# Designing an antibody against a cyprinid rhamnose-binding lectin-like protein

## The starting interface

The starting design is an antibody Fv with a heavy chain (HC) and a light chain (LC). Its target is a rhamnose-binding lectin-like protein from Cyprinidae, possibly just one domain of it.

Target: MLVQKLSWIILLLFLCQHGAEAKRTVACEGKSLRLSCVWGLIKVIKANYGRTDRTTCTYGKPAHQTSNMRCFLGTSLHTMSIRCDGRKSCSVPAVNSVFSNPCVGTYKYLDVHYVCVKKDALRGNQIGASDSVHSDPVTVSKSTWK

Starting design: VH: QVQLVQSGAEVKKPGSSVKVSCKASGYTFTSYAIHWVRQAPGQGLEWMGWINPGDGDTQYNEKFKGRVTITADKSTSTAYMELSSLRSEDTAVYYCARQNRLDSYWGQGTTVTVSS VL: DIQMTQSPSSLSASVGDRVTITCKASQNIFDLLAWYQQKPGKAPKSLISSASILQSGVPSRFSGSGSGTDFTLTISSLQPEDFATYFCQQSFLLPYTFGQGTKVEIK

Predicted starting complex, target first:
């Protein structure tokens, strides 16, 4: 009774905190990256298609393909934002045809940080609106996080 | 070696349009987003929008929605910002910039003066 | 829009002083804050990205700290060439708004 109600309150507080916490997801070159929000809509905050370490996506790869730790693509955030912002979920291929090749001979990965936010926070981001043909106008209520 | 060189100063009448160019050199033009930022005299900085030169996709500050158009020409490595229906409050220095996490390069600025 | 508020609006300091400039966001922007220096008649110069990452060619006397809503730019020992206006900018939500600026004057 009382313990069950306390458990629900603790769970709701935990979910509210997680809704504000940044999420990271990675996809190796040739795979698709999947982003999703249980609550709220995607806002991409950091992204790179390339390589910035020697430990991510290295299994079975020769050292010369994973040694360039300065492989940056300065359009990565823009690409991810256009494809994913304002959506509940998105899938983006980690491939040169989507991003271009910043580093020939380097085995790359797509590394993305995102948060899940209320629709009102995204009114300035119109790119997710190209998918808004398929989505209802979302009315954000005060109690959506309860 | 990275350079962004902008077109020269312009004097415009209210109701007209201006198109500012930003020629990039010293790097792969299509690999970095270009931002446009303006600064009215004696004022702070105002972000206008950005473009991915690789595919031409843009996002704009909604304040300028319907008046600003940002484009890129891959063959000349040049970005453009066009502002229409000019008003006196559009008098500003307009900058293009290539910004990322570790380095930032700015054009020299283009002064646009809007007066009757 | 996310409002960025800088303090102070201006300050005067002597060469060698420690200078602290603050920037407050109207909502959580995580660490997505940059600091810029601008001298009269010049384009802005990036100093700090992601709240604390020192940009290439920027002297080590510049440092940034903070996350969430409260951010600080510190100049550990002010030099004559640091006379400028400093701006913060958030890059969390469009439009990527700037603070109003802080003018640093050398006595």
């Amino acid at each position: 009774m009382l313990v069950q109600k306390l458990s629900w309150i603790i769970l709701l507080l935990f979910l509210c905190q997680h809704g504000a916490e940044a999420k990271r997801t990675v996809a190796c070159e040739g795979k698709s990256l999947r982003l999703s929000c249980v609550w709220g809509l995607i806002k991409v905050i950091k992204a790179n298609y390339g390589r910035t370490d020697r430990t991510t996506c290295t299994y079975g790869k020769p050292a010369h393909q994973t040694s360039n730790m300065r492989c940056f693509l300065g359009t990565s955030l823009h690409t991810m934002s256009i494809r994913c912002d304002g959506r509940k979920s998105c899938s983006v291929p980690a491939v040169n045809s989507v991003f271009s090749n910043p580093c020939v001979g380097t085995y790359k990965y797509l590394d993305v940080h995102y948060v899940c936010v209320k629709k009102d926070a995204l009114r300035g981001n119109q790119i997710g609106a190209s998918d808004s043909v398929h989505s209802d106008p979302v009315t954000v209520s005060k109690s959506t996080w309860k | 070696q990275v350079q962004l060189v902008q077109s020269g100063a312009e004097v415009k009448k209210p109701g007209s349009s201006v198109k500012v160019s930003c020629k990039a050199s010293g790097y792969t033009f299509t690999s970095y987003a270009i931002h446009w930022v303006r600064q009215a005299p004696g004022q702070g900085l105002e972000w206008m929008g950005w473009i991915n030169p690789g595919d031409g996709d843009t996002q704009y500050n909604e304040k300028f929605k319907g008046r600003v158009t940002i484009t890129a020409d891959k063959s000349t490595s040049t970005a453009y910002m066009e502002l229409s229906s000019l008003r006196s409050e559009d008098t500003a220095v307009y900058y293009c910039a290539r910004q990322n996490r570790l380095d930032s390069y700015w054009g020299q600025g283009t002064t646009v003066t809007v007066s009757s | 829009d996310i409002q960025m508020t800088q303090s102070p609006s201006s300050l005067s300091a002597s060469v060698g002083d420690r200078v602290t400039i603050t920037c407050k966001a109207s909502q959580n922007i995580f660490d997505l804050l940059a600091w810029y220096q601008q001298k009269p008649g010049k384009a802005p110069k990036s100093l700090i990205s992601s709240a604390s990452i020192l940009q290439s060619g920027v002297p080590s006397r510049f440092s940034g700290s903070g996350s969430g809503t409260d951010f600080t730019l510190t100049i550990s020992s002010l030099q004559p060439e640091d006379f400028a206006t400093y701006f913060c900018q958030q890059s969390f939500l469009l439009p990527y708004t700037f603070g109003q600026g802080t003018k640093v004057e050398i006595k």

Numbering is sequential along each chain. Every structure and outcome here is computed, and none comes from an experiment.

The HC lies against the target's Phe72 and Gly74 loop and the helical residues Thr75, Leu77, His78 and Ile82. The LC covers the target's strand residues Lys43, Ile45, Lys46 and Val115, with LC Asp31 forming a salt bridge to Lys46. Each step is made on the best design so far and compared with it.

## CDR-H1 and CDR-L3

What happens on changing HC alanine 33 to tyrosine?

Prediction: Binding is much worse. HC Ala33 only grazes target Gly74 and Thr75, and the variant cannot be placed reliably. There may be no room for a ring so close to the target backbone.

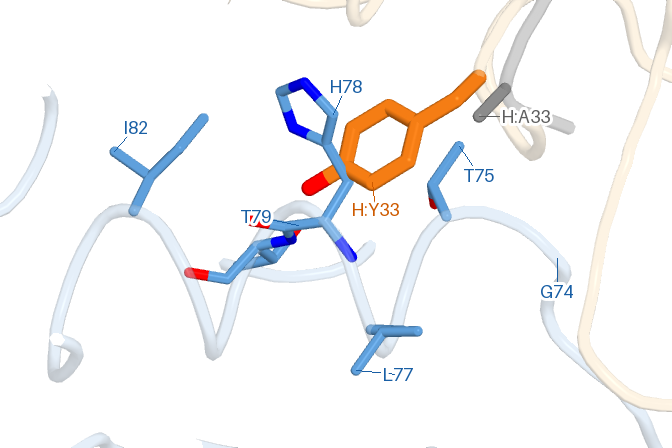
HC alanine 33 to tyrosine, overlaid on the earlier pose near target Gly74, Thr75 and His78, with the old side chain gray, the new one orange and the target blue. Dashes in these pictures mark polar contacts in a single prediction; the text follows the consensus of the predictions, so the two can differ.

How does LC leucine 94 to valine fare?

Prediction: It comes out far behind. No dependable pose emerges, although LC Leu94 only brushes target Asn125. So light a contact does not explain the loss.

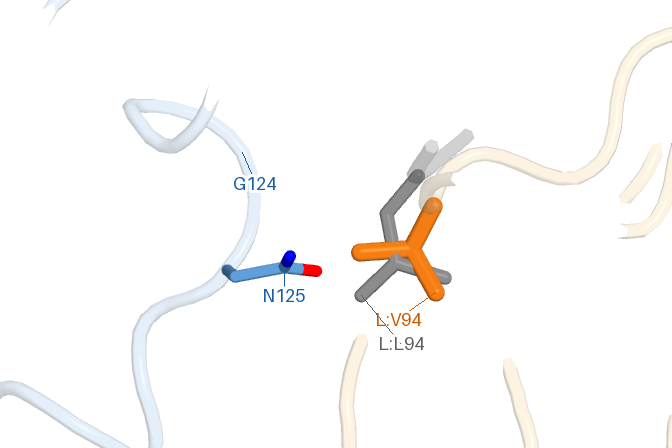
LC leucine 94 to valine, overlaid on the earlier pose near target Gly124 and Asn125.

What does HC tyrosine 32 to tryptophan do?

Prediction: It improves binding. Tyrosine rests on target Gly74, while tryptophan also reaches Phe72, plausibly because its broader ring spans both. HC Ala33 gains a backbone hydrogen bond with Gly74, and LC Leu94 gains one with Asn125. HC Leu102 loses its packing on Phe72, as does LC Leu93 on Ala121. The swap is carried forward.

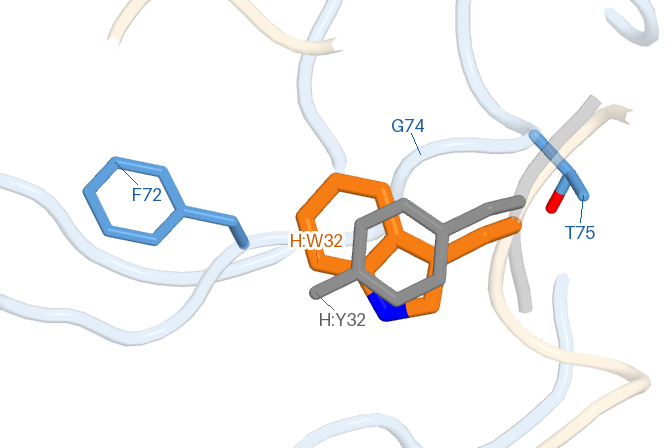
HC tyrosine 32 to tryptophan, with target Phe72, Gly74 and Thr75.

What about LC phenylalanine 92 to leucine together with LC leucine 94 to phenylalanine?

Prediction: The pair greatly impairs binding. LC Phe92 lies against target Lys43, Ile45 and Val115 and makes a backbone hydrogen bond to Lys43, while LC Leu94 engages Asn125. The variant has no trustworthy pose, and neither swap can be blamed alone.

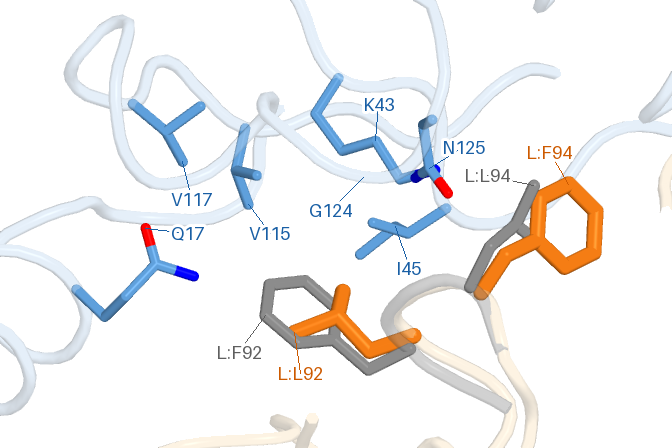
LC phenylalanine 92 to leucine and leucine 94 to phenylalanine, with target Lys43, Ile45, Val115 and Asn125.

How does LC leucine 93 to lysine compare?

Prediction: It binds far worse. LC Leu93 sits against target Lys43 and Asn125, whereas the variant finds no convincing position. A positive charge beside Lys43 may be unwelcome.

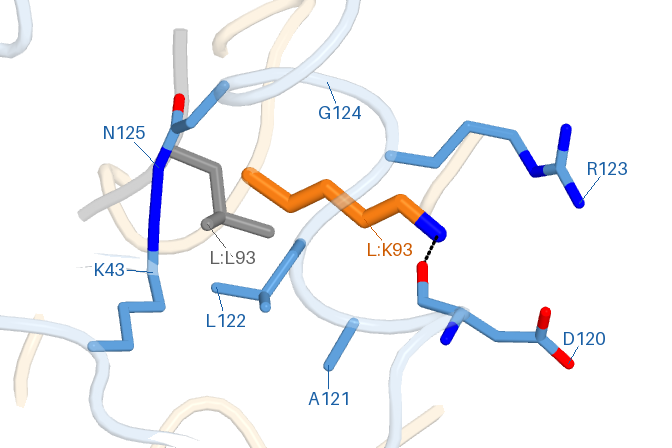
LC leucine 93 to lysine, with target Lys43, Ala121 and Asn125.

## CDR-H2 and the loops on either side

What follows from HC glutamine 59 to histidine?

Prediction: The design comes out behind. Glutamine leans on target Ile82, but histidine meets Ile127 instead. Backbone hydrogen bonds from HC Ala33 to Gly74 and from HC Asp57 to His78 disappear, suggesting that the ring disturbs how the HC sits.

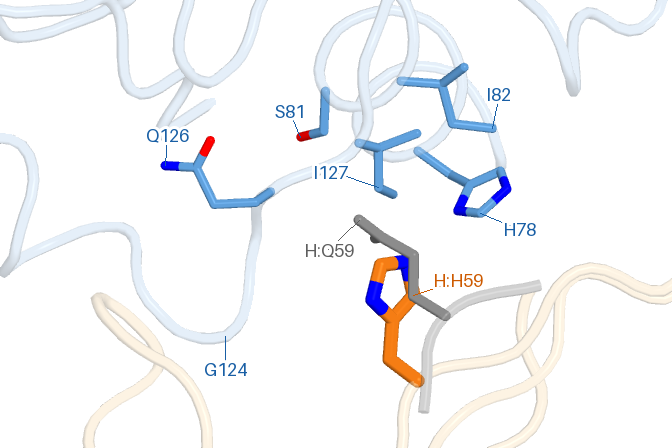
HC glutamine 59 to histidine, with target His78, Ile82 and Ile127.

And LC leucine 93 to tyrosine?

Prediction: Binding is strongly impaired. Where leucine fits against target Lys43 and Asn125, tyrosine yields no reliable pose. Since both a charged and a neutral replacement fare badly, leucine's size and nonpolar shape may matter more than charge alone.

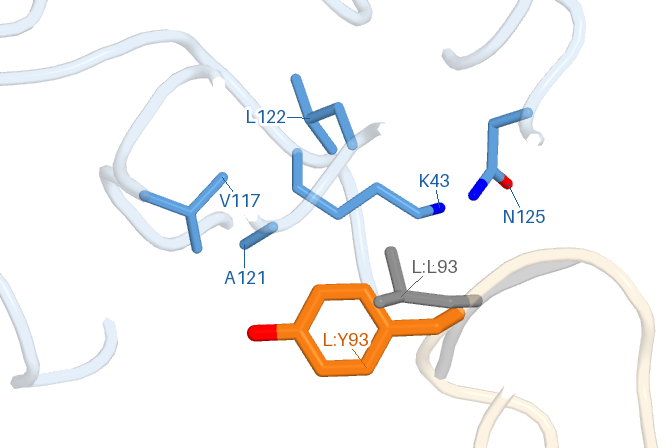
LC leucine 93 to tyrosine, overlaid on the earlier pose near target Lys43, Ala121 and Asn125.

What comes of HC serine 31 to histidine with HC threonine 58 to valine?

Prediction: The pair binds better. HC His31 keeps serine's backbone hydrogen bonds with target Gly74 and Thr75 and adds packing on Leu73 and Pro102. HC residue 58 only skims His78 and Ile82, before and after. The histidine's added surface is a plausible cause, but neither swap is tested alone. Both are carried forward.

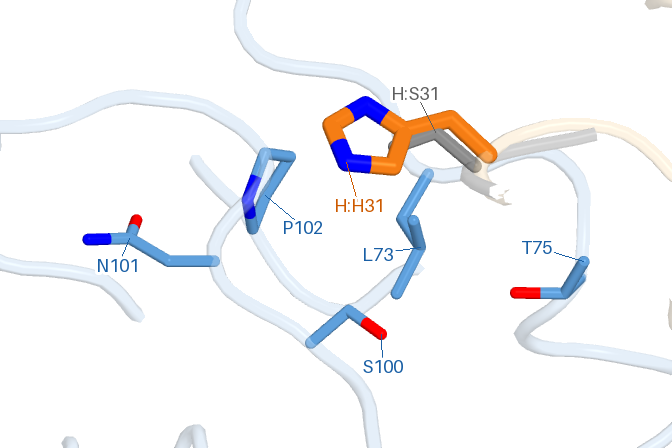
HC serine 31 to histidine, with target Leu73, Thr75 and Pro102.

Where does HC tryptophan 50 to threonine leave the design?

Prediction: It falls far behind. Tryptophan covers target Leu77 and His78, while threonine holds no lasting contact. The pose moves, and LC Phe30 picks up Glu21, but HC His31 leaves Pro102, and hydrogen bonds from HC Ala33 to Gly74 and HC Asn52 to Thr79 are lost. The large ring probably anchors the HC on the helix.

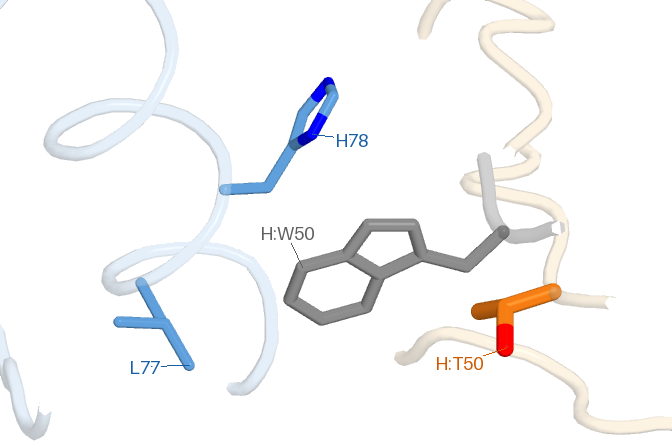
HC tryptophan 50 to threonine, with target Leu77 and His78.

What is the effect of HC aspartate 57 to isoleucine?

Prediction: Binding improves. Isoleucine retains the backbone hydrogen bond to target His78 and the contact with Ile82, and it now packs against His78 too, in a shifted pose. A nonpolar side chain likely suits this face better than a carboxylate, which is costly to shield from water. The swap is carried forward.

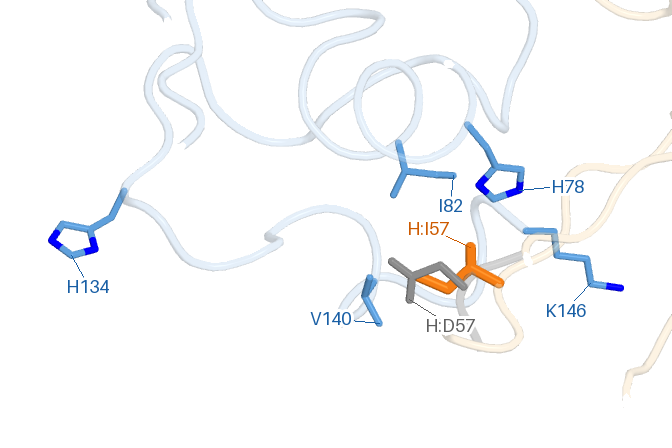
HC aspartate 57 to isoleucine, with target His78 and Ile82.

## The lysine-bearing strand and the HC loops

How does the interface respond to LC leucine 32 to arginine?

Prediction: It binds worse. Both side chains lie against target Ile45 and Lys46. Arginine adds a hydrogen bond to the Ile45 backbone but brings positive charge close to Lys46, and the repulsion may outweigh the bond.

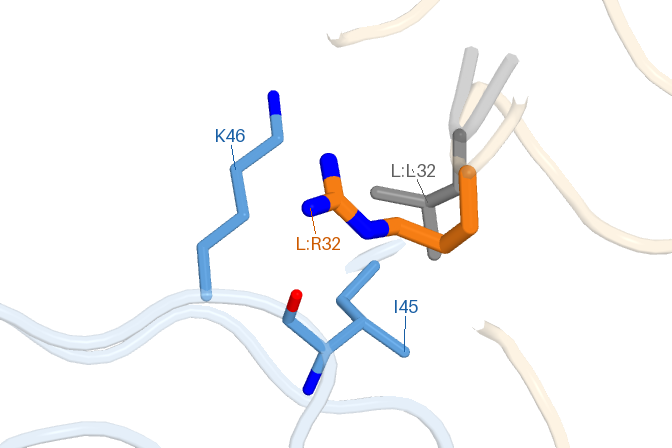
LC leucine 32 to arginine, with target Ile45 and Lys46.

What about HC leucine 102 to isoleucine?

Prediction: Binding is about the same. Leucine now only grazes target Phe72, and isoleucine has no consistent contact as the pose shifts. There seems to be little to lose here. The best design so far keeps leucine.

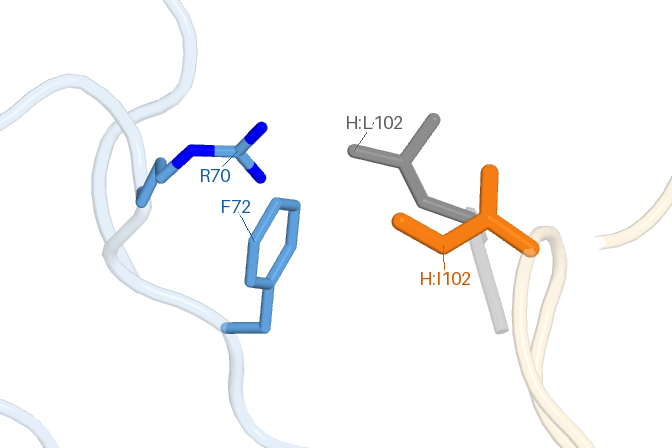
HC leucine 102 to isoleucine, with target Arg70 and Phe72.

How do HC asparagine 52 to serine and HC proline 53 to glycine fare together?

Prediction: They come out well behind, a large loss. HC Asn52 contacts target Thr75 and His78, but serine reaches only His78. HC residue 53 stays at the edge of Thr75. The pose changes, and HC Ala33 loses its backbone bond with Gly74. A shorter side chain, a more flexible loop or both could be responsible.

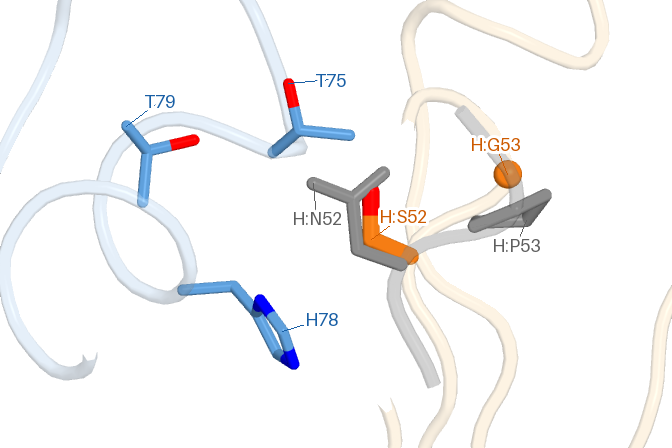
HC asparagine 52 to serine and proline 53 to glycine, with target Thr75, His78 and Thr79.

What does LC serine 50 to tryptophan do?

Prediction: It makes little difference. Serine hardly reaches target Lys46, while tryptophan packs against it in an altered pose. Added contact evidently need not bring a predicted gain, and serine stays.

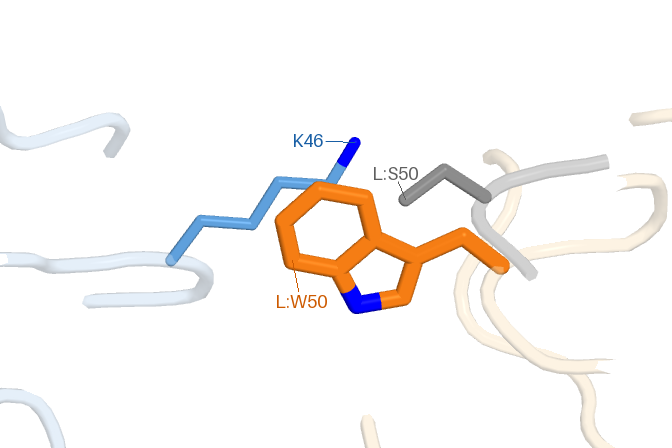
LC serine 50 to tryptophan, with target Lys46.

What happens with LC phenylalanine 92 to tyrosine plus LC leucine 94 to phenylalanine?

Prediction: The design binds much worse. LC Tyr92 keeps target Ile45 but loses Val115 and Lys43, including the backbone bond. LC Phe94 packs on Asn125 and makes a backbone hydrogen bond to it, where leucine now only brushes it. The pose shifts, and HC Gln59 leaves Ile82. The hydroxyl may suit this greasy patch poorly, but both variants at position 92 also carry Phe94, so the cause remains open.

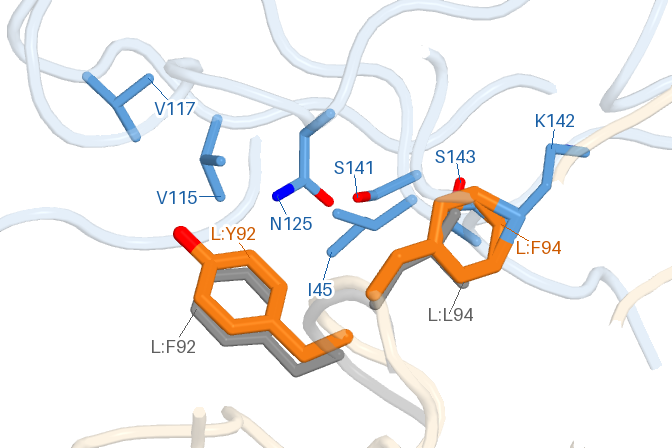
LC phenylalanine 92 to tyrosine and leucine 94 to phenylalanine, with target Ile45, Val115 and Asn125.

## What this target wants

The best design overall carries four HC swaps: serine 31 to histidine, tyrosine 32 to tryptophan, aspartate 57 to isoleucine and threonine 58 to valine. It is predicted to bind far better than the starting design, with a confidently modelled interface.

Final design: VH: QVQLVQSGAEVKKPGSSVKVSCKASGYTFTHWAIHWVRQAPGQGLEWMGWINPGDGIVQYNEKFKGRVTITADKSTSTAYMELSSLRSEDTAVYYCARQNRLDSYWGQGTTVTVSS VL: DIQMTQSPSSLSASVGDRVTITCKASQNIFDLLAWYQQKPGKAPKSLISSASILQSGVPSRFSGSGSGTDFTLTISSLQPEDFATYFCQQSFLLPYTFGQGTKVEIK

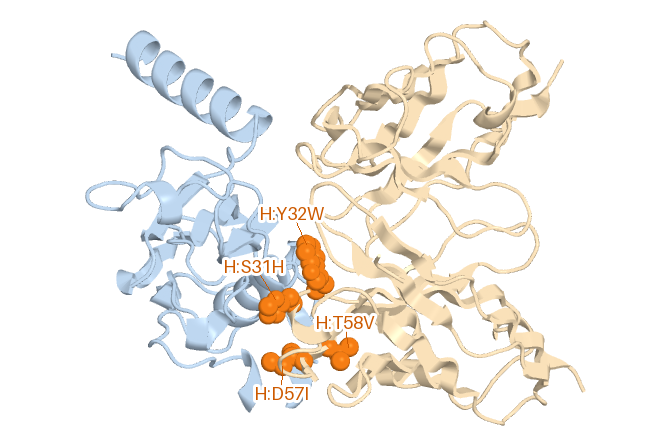
The final complex, with the target pale blue, the binder pale orange and the side chains that differ from the start as orange spheres.

On the target loop from Phe72 to Gly74, the predictions favor a broad ring at HC Trp32 and a small HC Ala33, whose backbone bonds to Gly74. HC His31 adds contact with Leu73, though it is favored only as a pair with HC Val58. Along the helix bearing Leu77, His78 and Ile82, they favor bulky HC Trp50 and nonpolar HC Ile57, with HC Asn52, Pro53 and Gln59 retained.

On the target strands, they favor keeping LC Phe92 over Lys43, Ile45 and Val115, leucines at LC 32, 93 and 94, and the salt bridge from LC Asp31 to Lys46. The swaps tried at HC 102 and LC 50 change little. The predictions argue against positive charge beside the target's lysines, large rings at HC 33 or LC 93, and shrinking HC Trp50.